The target is the magnesium transporter MgtE intracellular domain-containing protein from the Terrabacteria group.

Target sequence: MKYTDLLPFLDREELNKVVQEVMNGELKNVKLDALFPFLDRTTLNELVQHFIEKKDAKMLQRMLPFISRKSVELIYQSAEKGEIPNFEVEQCIPFLGSDQIKQIFRDLIQKESSETESDEDDQEDEEENE

Starting nanobody binder, numbered sequentially along the chain: EVQLVESGGGVVQPGGSLRLSCAASGFTVRYAVLYWYRQAAGIERELIASIWGEGYTSYVDSVKGRFTISRDNSENTMYLQMNSLRAEDTGLYYCAAHIRDRWGDFYDYWGQGTLVTVSS

Every structure and binding effect described here is computed rather than measured.

Benchmarked against the reference, meaning the best design so far and initially the starting binder, the mutant with threonine in place of Glu54 ranks lower for predicted binding. This CDR2 glutamate lies near the target's Asp33, so removing its charge might be expected to relieve repulsion. The mutant cannot be placed reliably on the target, however, and the contacts do not explain the loss.

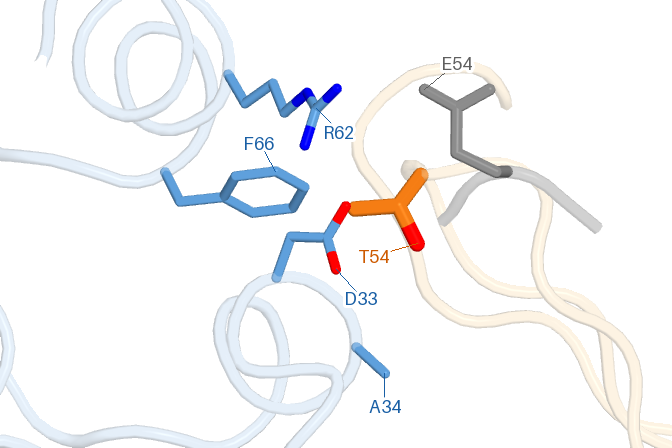
Threonine (orange) in place of Glu54 (gray), with target Asp33, Ala34, Arg62 and Phe66 (blue). Only one of the repeated predictions is pictured each time, with dashes for its possible hydrogen bonds; a bond that most other predictions lack is treated as absent in the text.

With glutamate in place of Thr57, the binder is predicted to grip about as tightly as the reference. Either side chain at this CDR2 position only grazes the target's Asp5. Elsewhere, binder Arg100 loses its hydrogen bond to the backbone of target Pro37, at no evident cost. The swap is not kept.

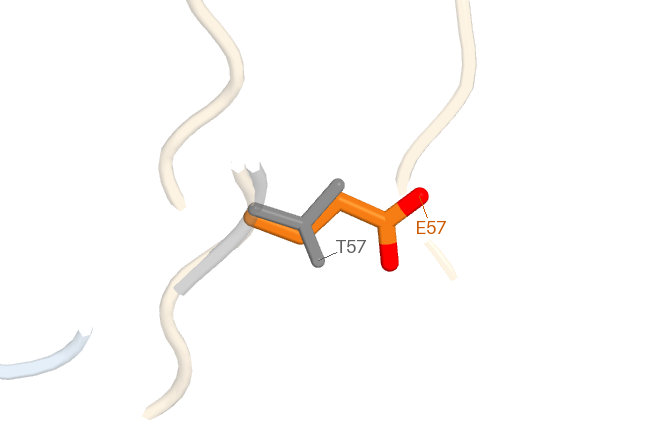
Glutamate in place of Thr57, with no target residue near enough to draw.

For arginine in place of Thr57, the computed result is a loss of binding relative to the reference. No dependable bound structure emerges. Since threonine hardly meets the target and glutamate is tolerated, arginine's length or positive charge is a likelier cause than any missing contact.

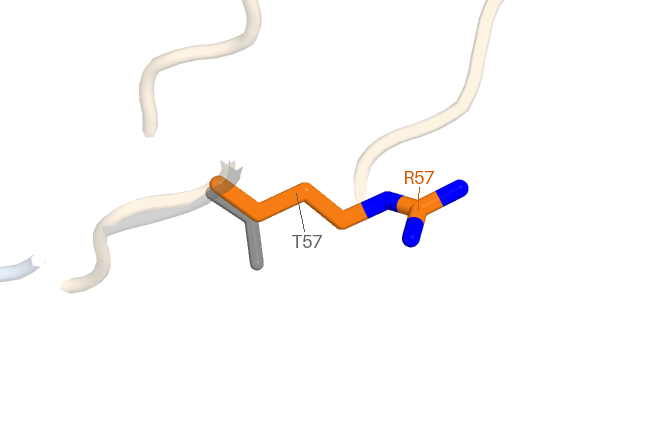
Arginine in place of Thr57, with no target residue within drawing range.

Versus the reference, the mutant with glutamine in place of Asp105 is predicted to bind worse. This CDR3 aspartate only brushes the target's Arg41, but opposite charges attract without close packing, and neutral glutamine would forfeit that attraction. The explanation is tentative because the mutant's placement is uncertain.

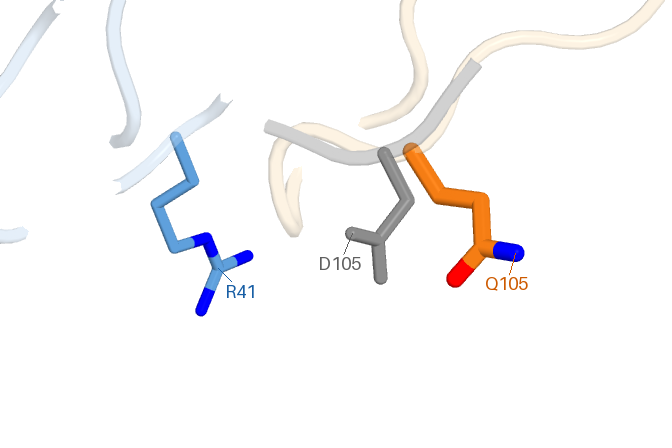
Glutamine in place of Asp105, beside target Arg41.

Asparagine in place of Tyr31, within CDR1, disfavors modelled binding. The tyrosine rests against Pro65 and Phe66 in a target loop, whereas the mutant finds no convincing position. A short polar amide probably cannot cover this nonpolar patch as an aromatic ring does.

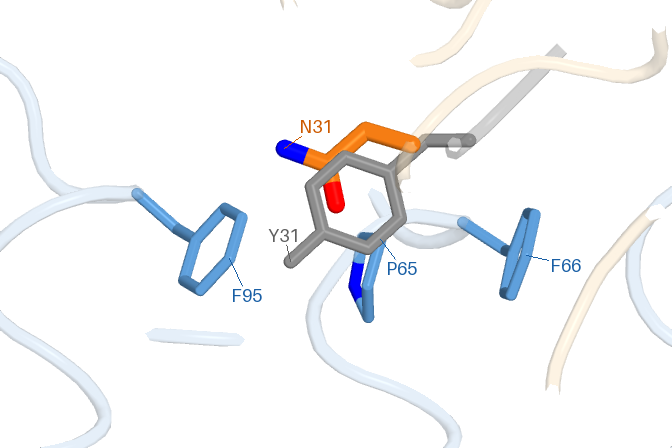
Asparagine in place of Tyr31, with target Pro65, Phe66 and Phe95.

The mutant with glutamate in place of His98 is classed as enhancing predicted affinity. The CDR3 histidine makes only marginal contact with target Arg12 and Pro37, while glutamate forms a salt bridge with Arg12, which projects from a helix. Binder Ser50 also comes to lie against target Pro8. Giving the arginine a charged partner plausibly accounts for the gain, and this mutant becomes the reference.

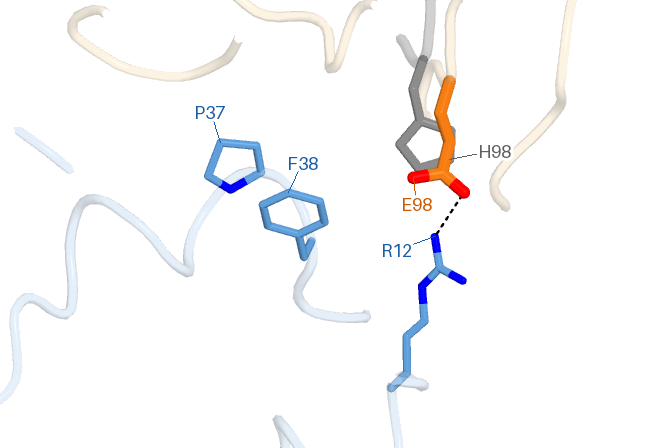
Glutamate in place of His98, with target Arg12, Pro37 and Phe38.

Set against this new reference, alanine in place of Ser58 ranks higher for predicted binding. The CDR2 serine donates a hydrogen bond to the backbone of target Asp5 and packs against Asp5 and Pro8. Alanine retains only the packing, while binder Tyr35 gains a hydrogen bond to target Arg12. The serine's bond may not repay the cost of taking its hydroxyl out of water. Ala58 joins Glu98 in the reference.

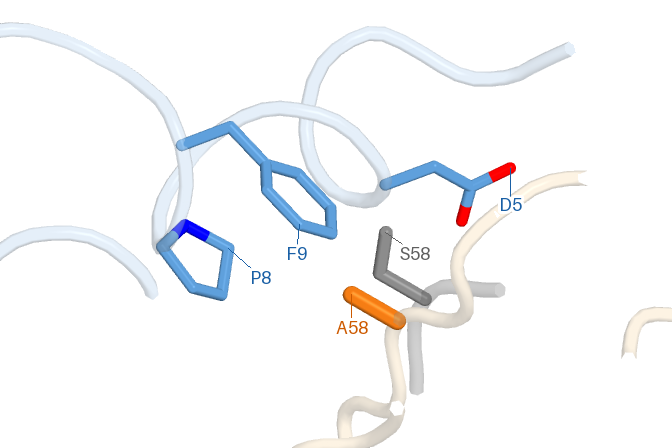
Alanine in place of Ser58, with target Asp5, Pro8 and Phe9.

Once it carries threonine in place of Trp52, the binder is expected to hold the target far more loosely than the reference does. This CDR2 tryptophan spans Leu7, Pro8, Pro37 and Phe38 on the target's helices and hydrogen-bonds to the backbone of target Ala34. Threonine is presumably too small to bridge that surface, and the mutant has no well-defined binding mode.

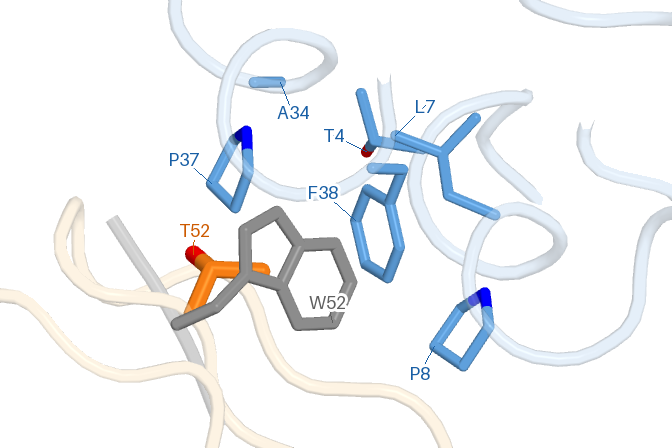
Threonine in place of Trp52, laid onto the earlier design's pose, with target Leu7, Pro8, Ala34, Pro37 and Phe38.

When binding is computed for lysine in place of Glu98, the result is a large loss relative to the reference. The swap puts a positive charge where glutamate pairs with target Arg12. Although no trustworthy complex is obtained, the order at this position suggests that charge matters: glutamate leads, mostly neutral histidine trails it, and lysine falls far behind.

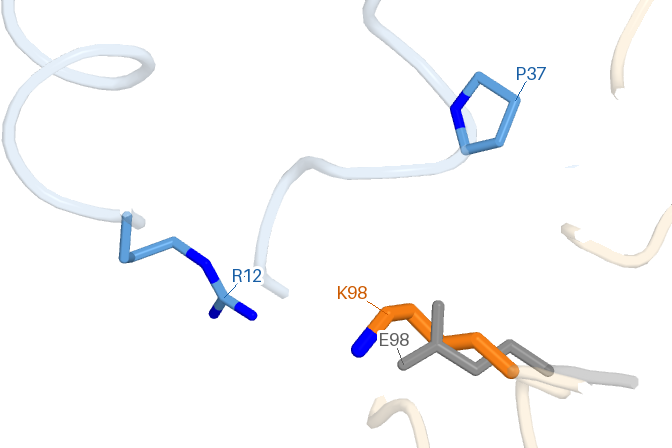
Lysine in place of Glu98, with target Arg12 and Pro37.

Compared with the reference, the mutant with glutamate in place of Phe106 is predicted to bind about equally well. The CDR3 ring's packing against target Arg12, Pro37 and Phe38 gives way to a salt bridge with Arg12. Meanwhile, hydrogen bonds disappear between binder Tyr35 and target Arg12, and between binder Arg100 and the backbone of target Phe66. Gains and losses seem to cancel, and the reference stands.

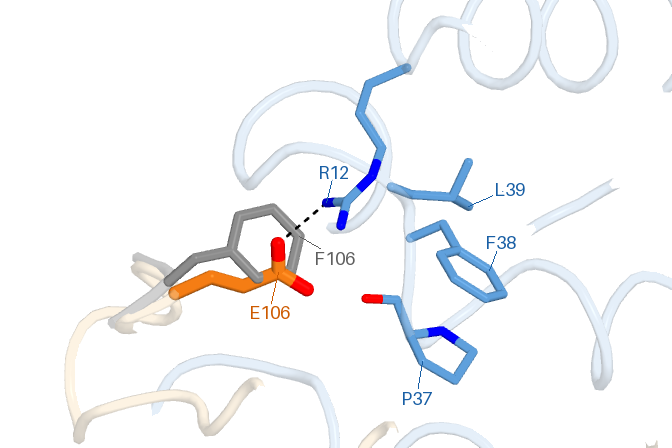
Glutamate in place of Phe106, with target Arg12, Pro37, Phe38 and Leu39.

Within CDR2, leucine in place of Trp52 strongly disfavors predicted binding, and the mutant cannot be positioned with confidence. Leucine is hydrophobic, but it lacks both the broad ring that covers the target's helices and the NH that bonds to the backbone of target Ala34. Together with the threonine result, this suggests that the site needs tryptophan's size, its hydrogen bond, or both.

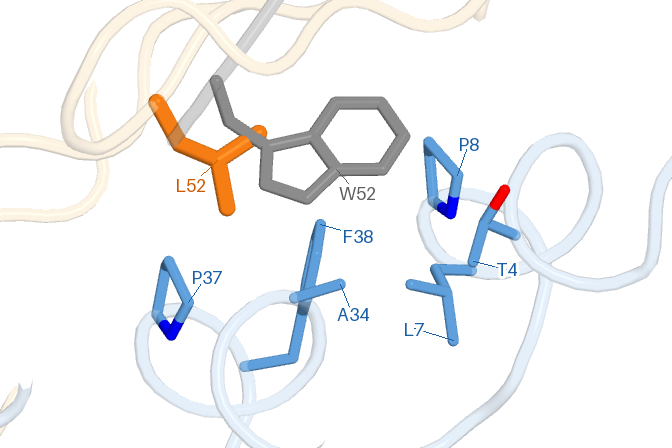
Leucine in place of Trp52, with target Leu7, Pro8, Ala34, Pro37 and Phe38.

The mutant with aspartate in place of Trp103 is classed as roughly neutral for predicted affinity. This CDR3 tryptophan merely skims target Arg41 and Ser68, so there is apparently little packing to lose. The aspartate makes a backbone hydrogen bond to Arg41, and binder Trp52 picks up contact with target Thr4, but the swap is not carried forward.

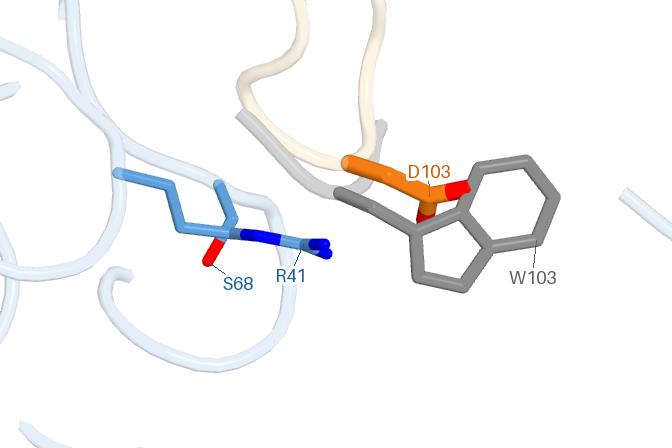
Aspartate in place of Trp103, with target Arg41 and Ser68.

Benchmarked against the reference, glutamine in place of Phe106 ranks higher for modelled binding. It exchanges the ring's contacts with target Arg12, Pro37 and Phe38 for a hydrogen bond to the Pro37 backbone. Unlike glutamate, glutamine can donate to a backbone carbonyl, and it leaves the bonds of binder Tyr35 and Arg100 intact, which may explain their different outcomes. Gln106 enters the reference.

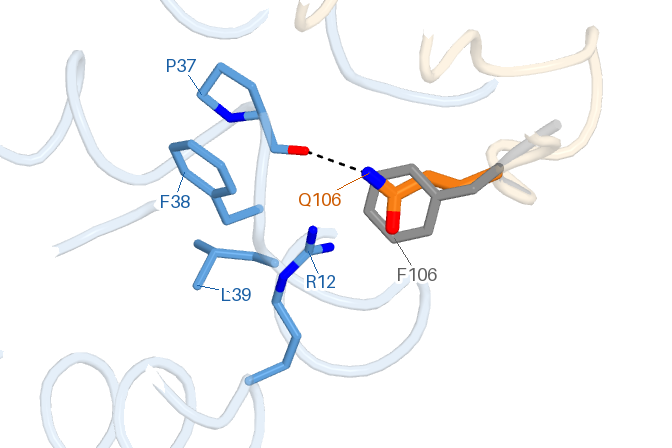
Glutamine in place of Phe106, with target Arg12, Pro37, Phe38 and Leu39.

With leucine in place of Tyr56, the binder is predicted to grip far more loosely than the updated reference. The CDR2 tyrosine lies against target Thr4 and Ala34 and hydrogen-bonds to target Asp33. Leucine keeps only the Ala34 contact, probably because it has neither the ring's reach nor a hydroxyl.

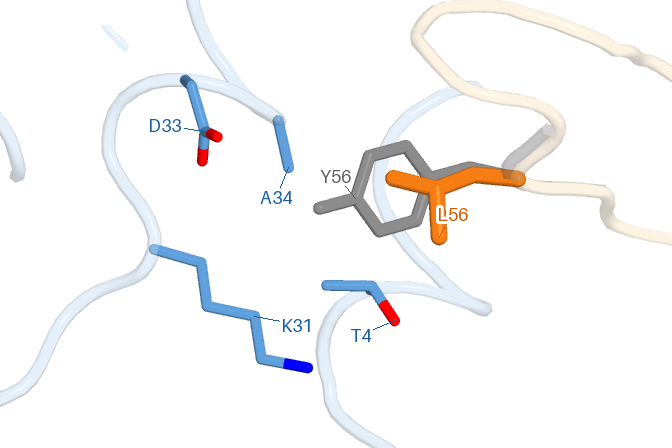
Leucine in place of Tyr56, with target Thr4, Lys31, Asp33 and Ala34.

For tyrosine in place of Gly104, computed binding shows a large loss relative to the reference. The CDR3 glycine lightly touches target Arg41 and Ser68, and tyrosine only grazes Arg41. Further away, binder Tyr31 loses its packing with target Phe95, and binder Arg100 loses hydrogen bonds to the target backbone at Phe36 and Phe66. Glycine may permit a loop shape that a bulky residue disturbs.

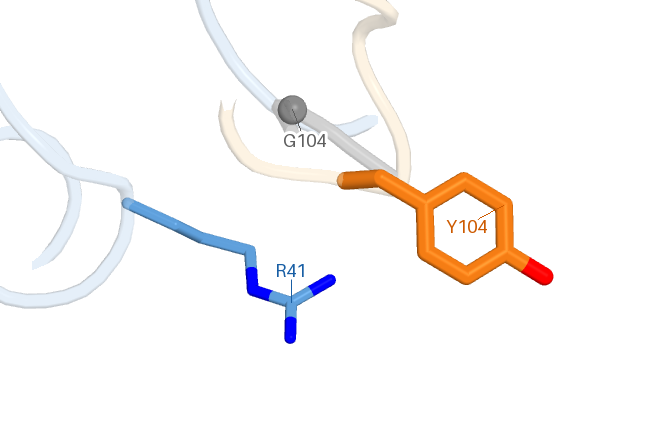
Tyrosine in place of Gly104 near target Arg41, with the old binder laid onto the new pose.

Versus the reference, the mutant with phenylalanine in place of Tyr56 is expected to bind worse. Packing against target Thr4 and Ala34 survives, but the hydrogen bond to target Asp33 goes. This swap isolates the value of the hydroxyl, while the larger loss with leucine implies that the ring contributes too.

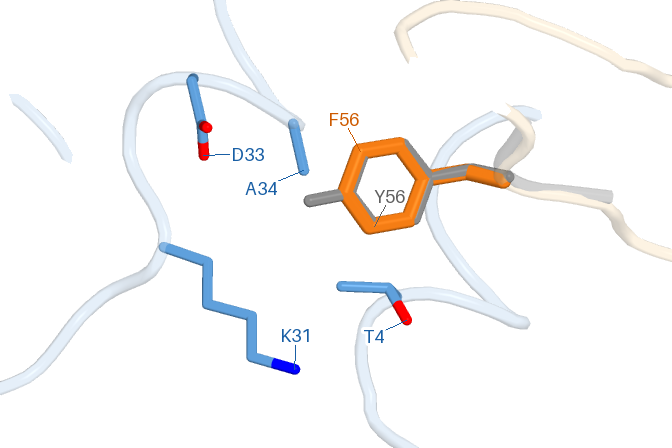
Phenylalanine in place of Tyr56, with target Thr4, Lys31, Asp33 and Ala34.

Methionine in place of Arg100, within CDR3, strongly disfavors predicted binding. Arginine hydrogen-bonds to the target backbone at Phe36, Pro37, Leu39 and Phe66, and also leans on Phe66. Methionine preserves that packing but has no side-chain donors, and a new backbone hydrogen bond from binder Trp103 to target Arg41 does not compensate. The arginine's value thus appears to lie in its guanidinium group, which can engage several carbonyls at once.

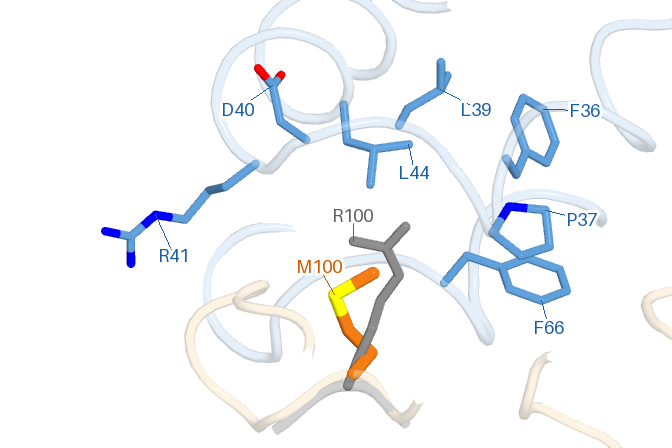
Methionine in place of Arg100, with target Phe36, Pro37, Leu39, Arg41 and Phe66.

The best design overall has alanine in place of Ser58, glutamate in place of His98 and glutamine in place of Phe106. It ranks far above the start for predicted binding, and its interface is modelled with moderate confidence.

Final sequence: EVQLVESGGGVVQPGGSLRLSCAASGFTVRYAVLYWYRQAAGIERELIASIWGEGYTAYVDSVKGRFTISRDNSENTMYLQMNSLRAEDTGLYYCAAEIRDRWGDQYDYWGQGTLVTVSS

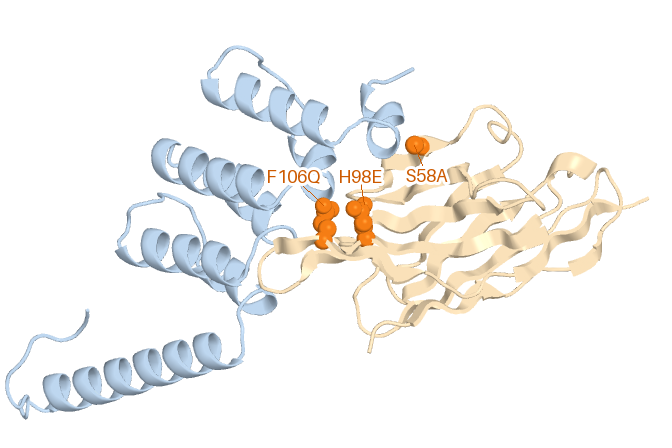
The final complex, with the target pale blue, the binder pale orange and the side chains that differ from the start as orange spheres.

Against this target, the predictions favor aromatic cover of nonpolar patches combined with well-matched polar groups. Binder Trp52 spans the helical surface around target Pro8 and Pro37, binder Tyr31 covers the patch at target Pro65, and binder Tyr56 supplies both a ring and a hydroxyl for target Asp33. In CDR3, they favor glutamate at 98 opposite target Arg12, with arginine at 100 and glutamine at 106 donating hydrogen bonds to the target backbone. They also favor a small nonpolar residue at binder position 58 and retention of Gly104 and Asp105, the latter forming a salt bridge with target Arg41 in the final model.

The binder swaps predicted to weaken binding are smaller side chains at 31, 52 or 56, positive charge at 57 or 98, loss of the donors at 100, bulk at 104, and the neutral replacements tried at 54 and 105. Acidic residues at the peripheral positions 57 and 103 are tolerated but bring no predicted gain.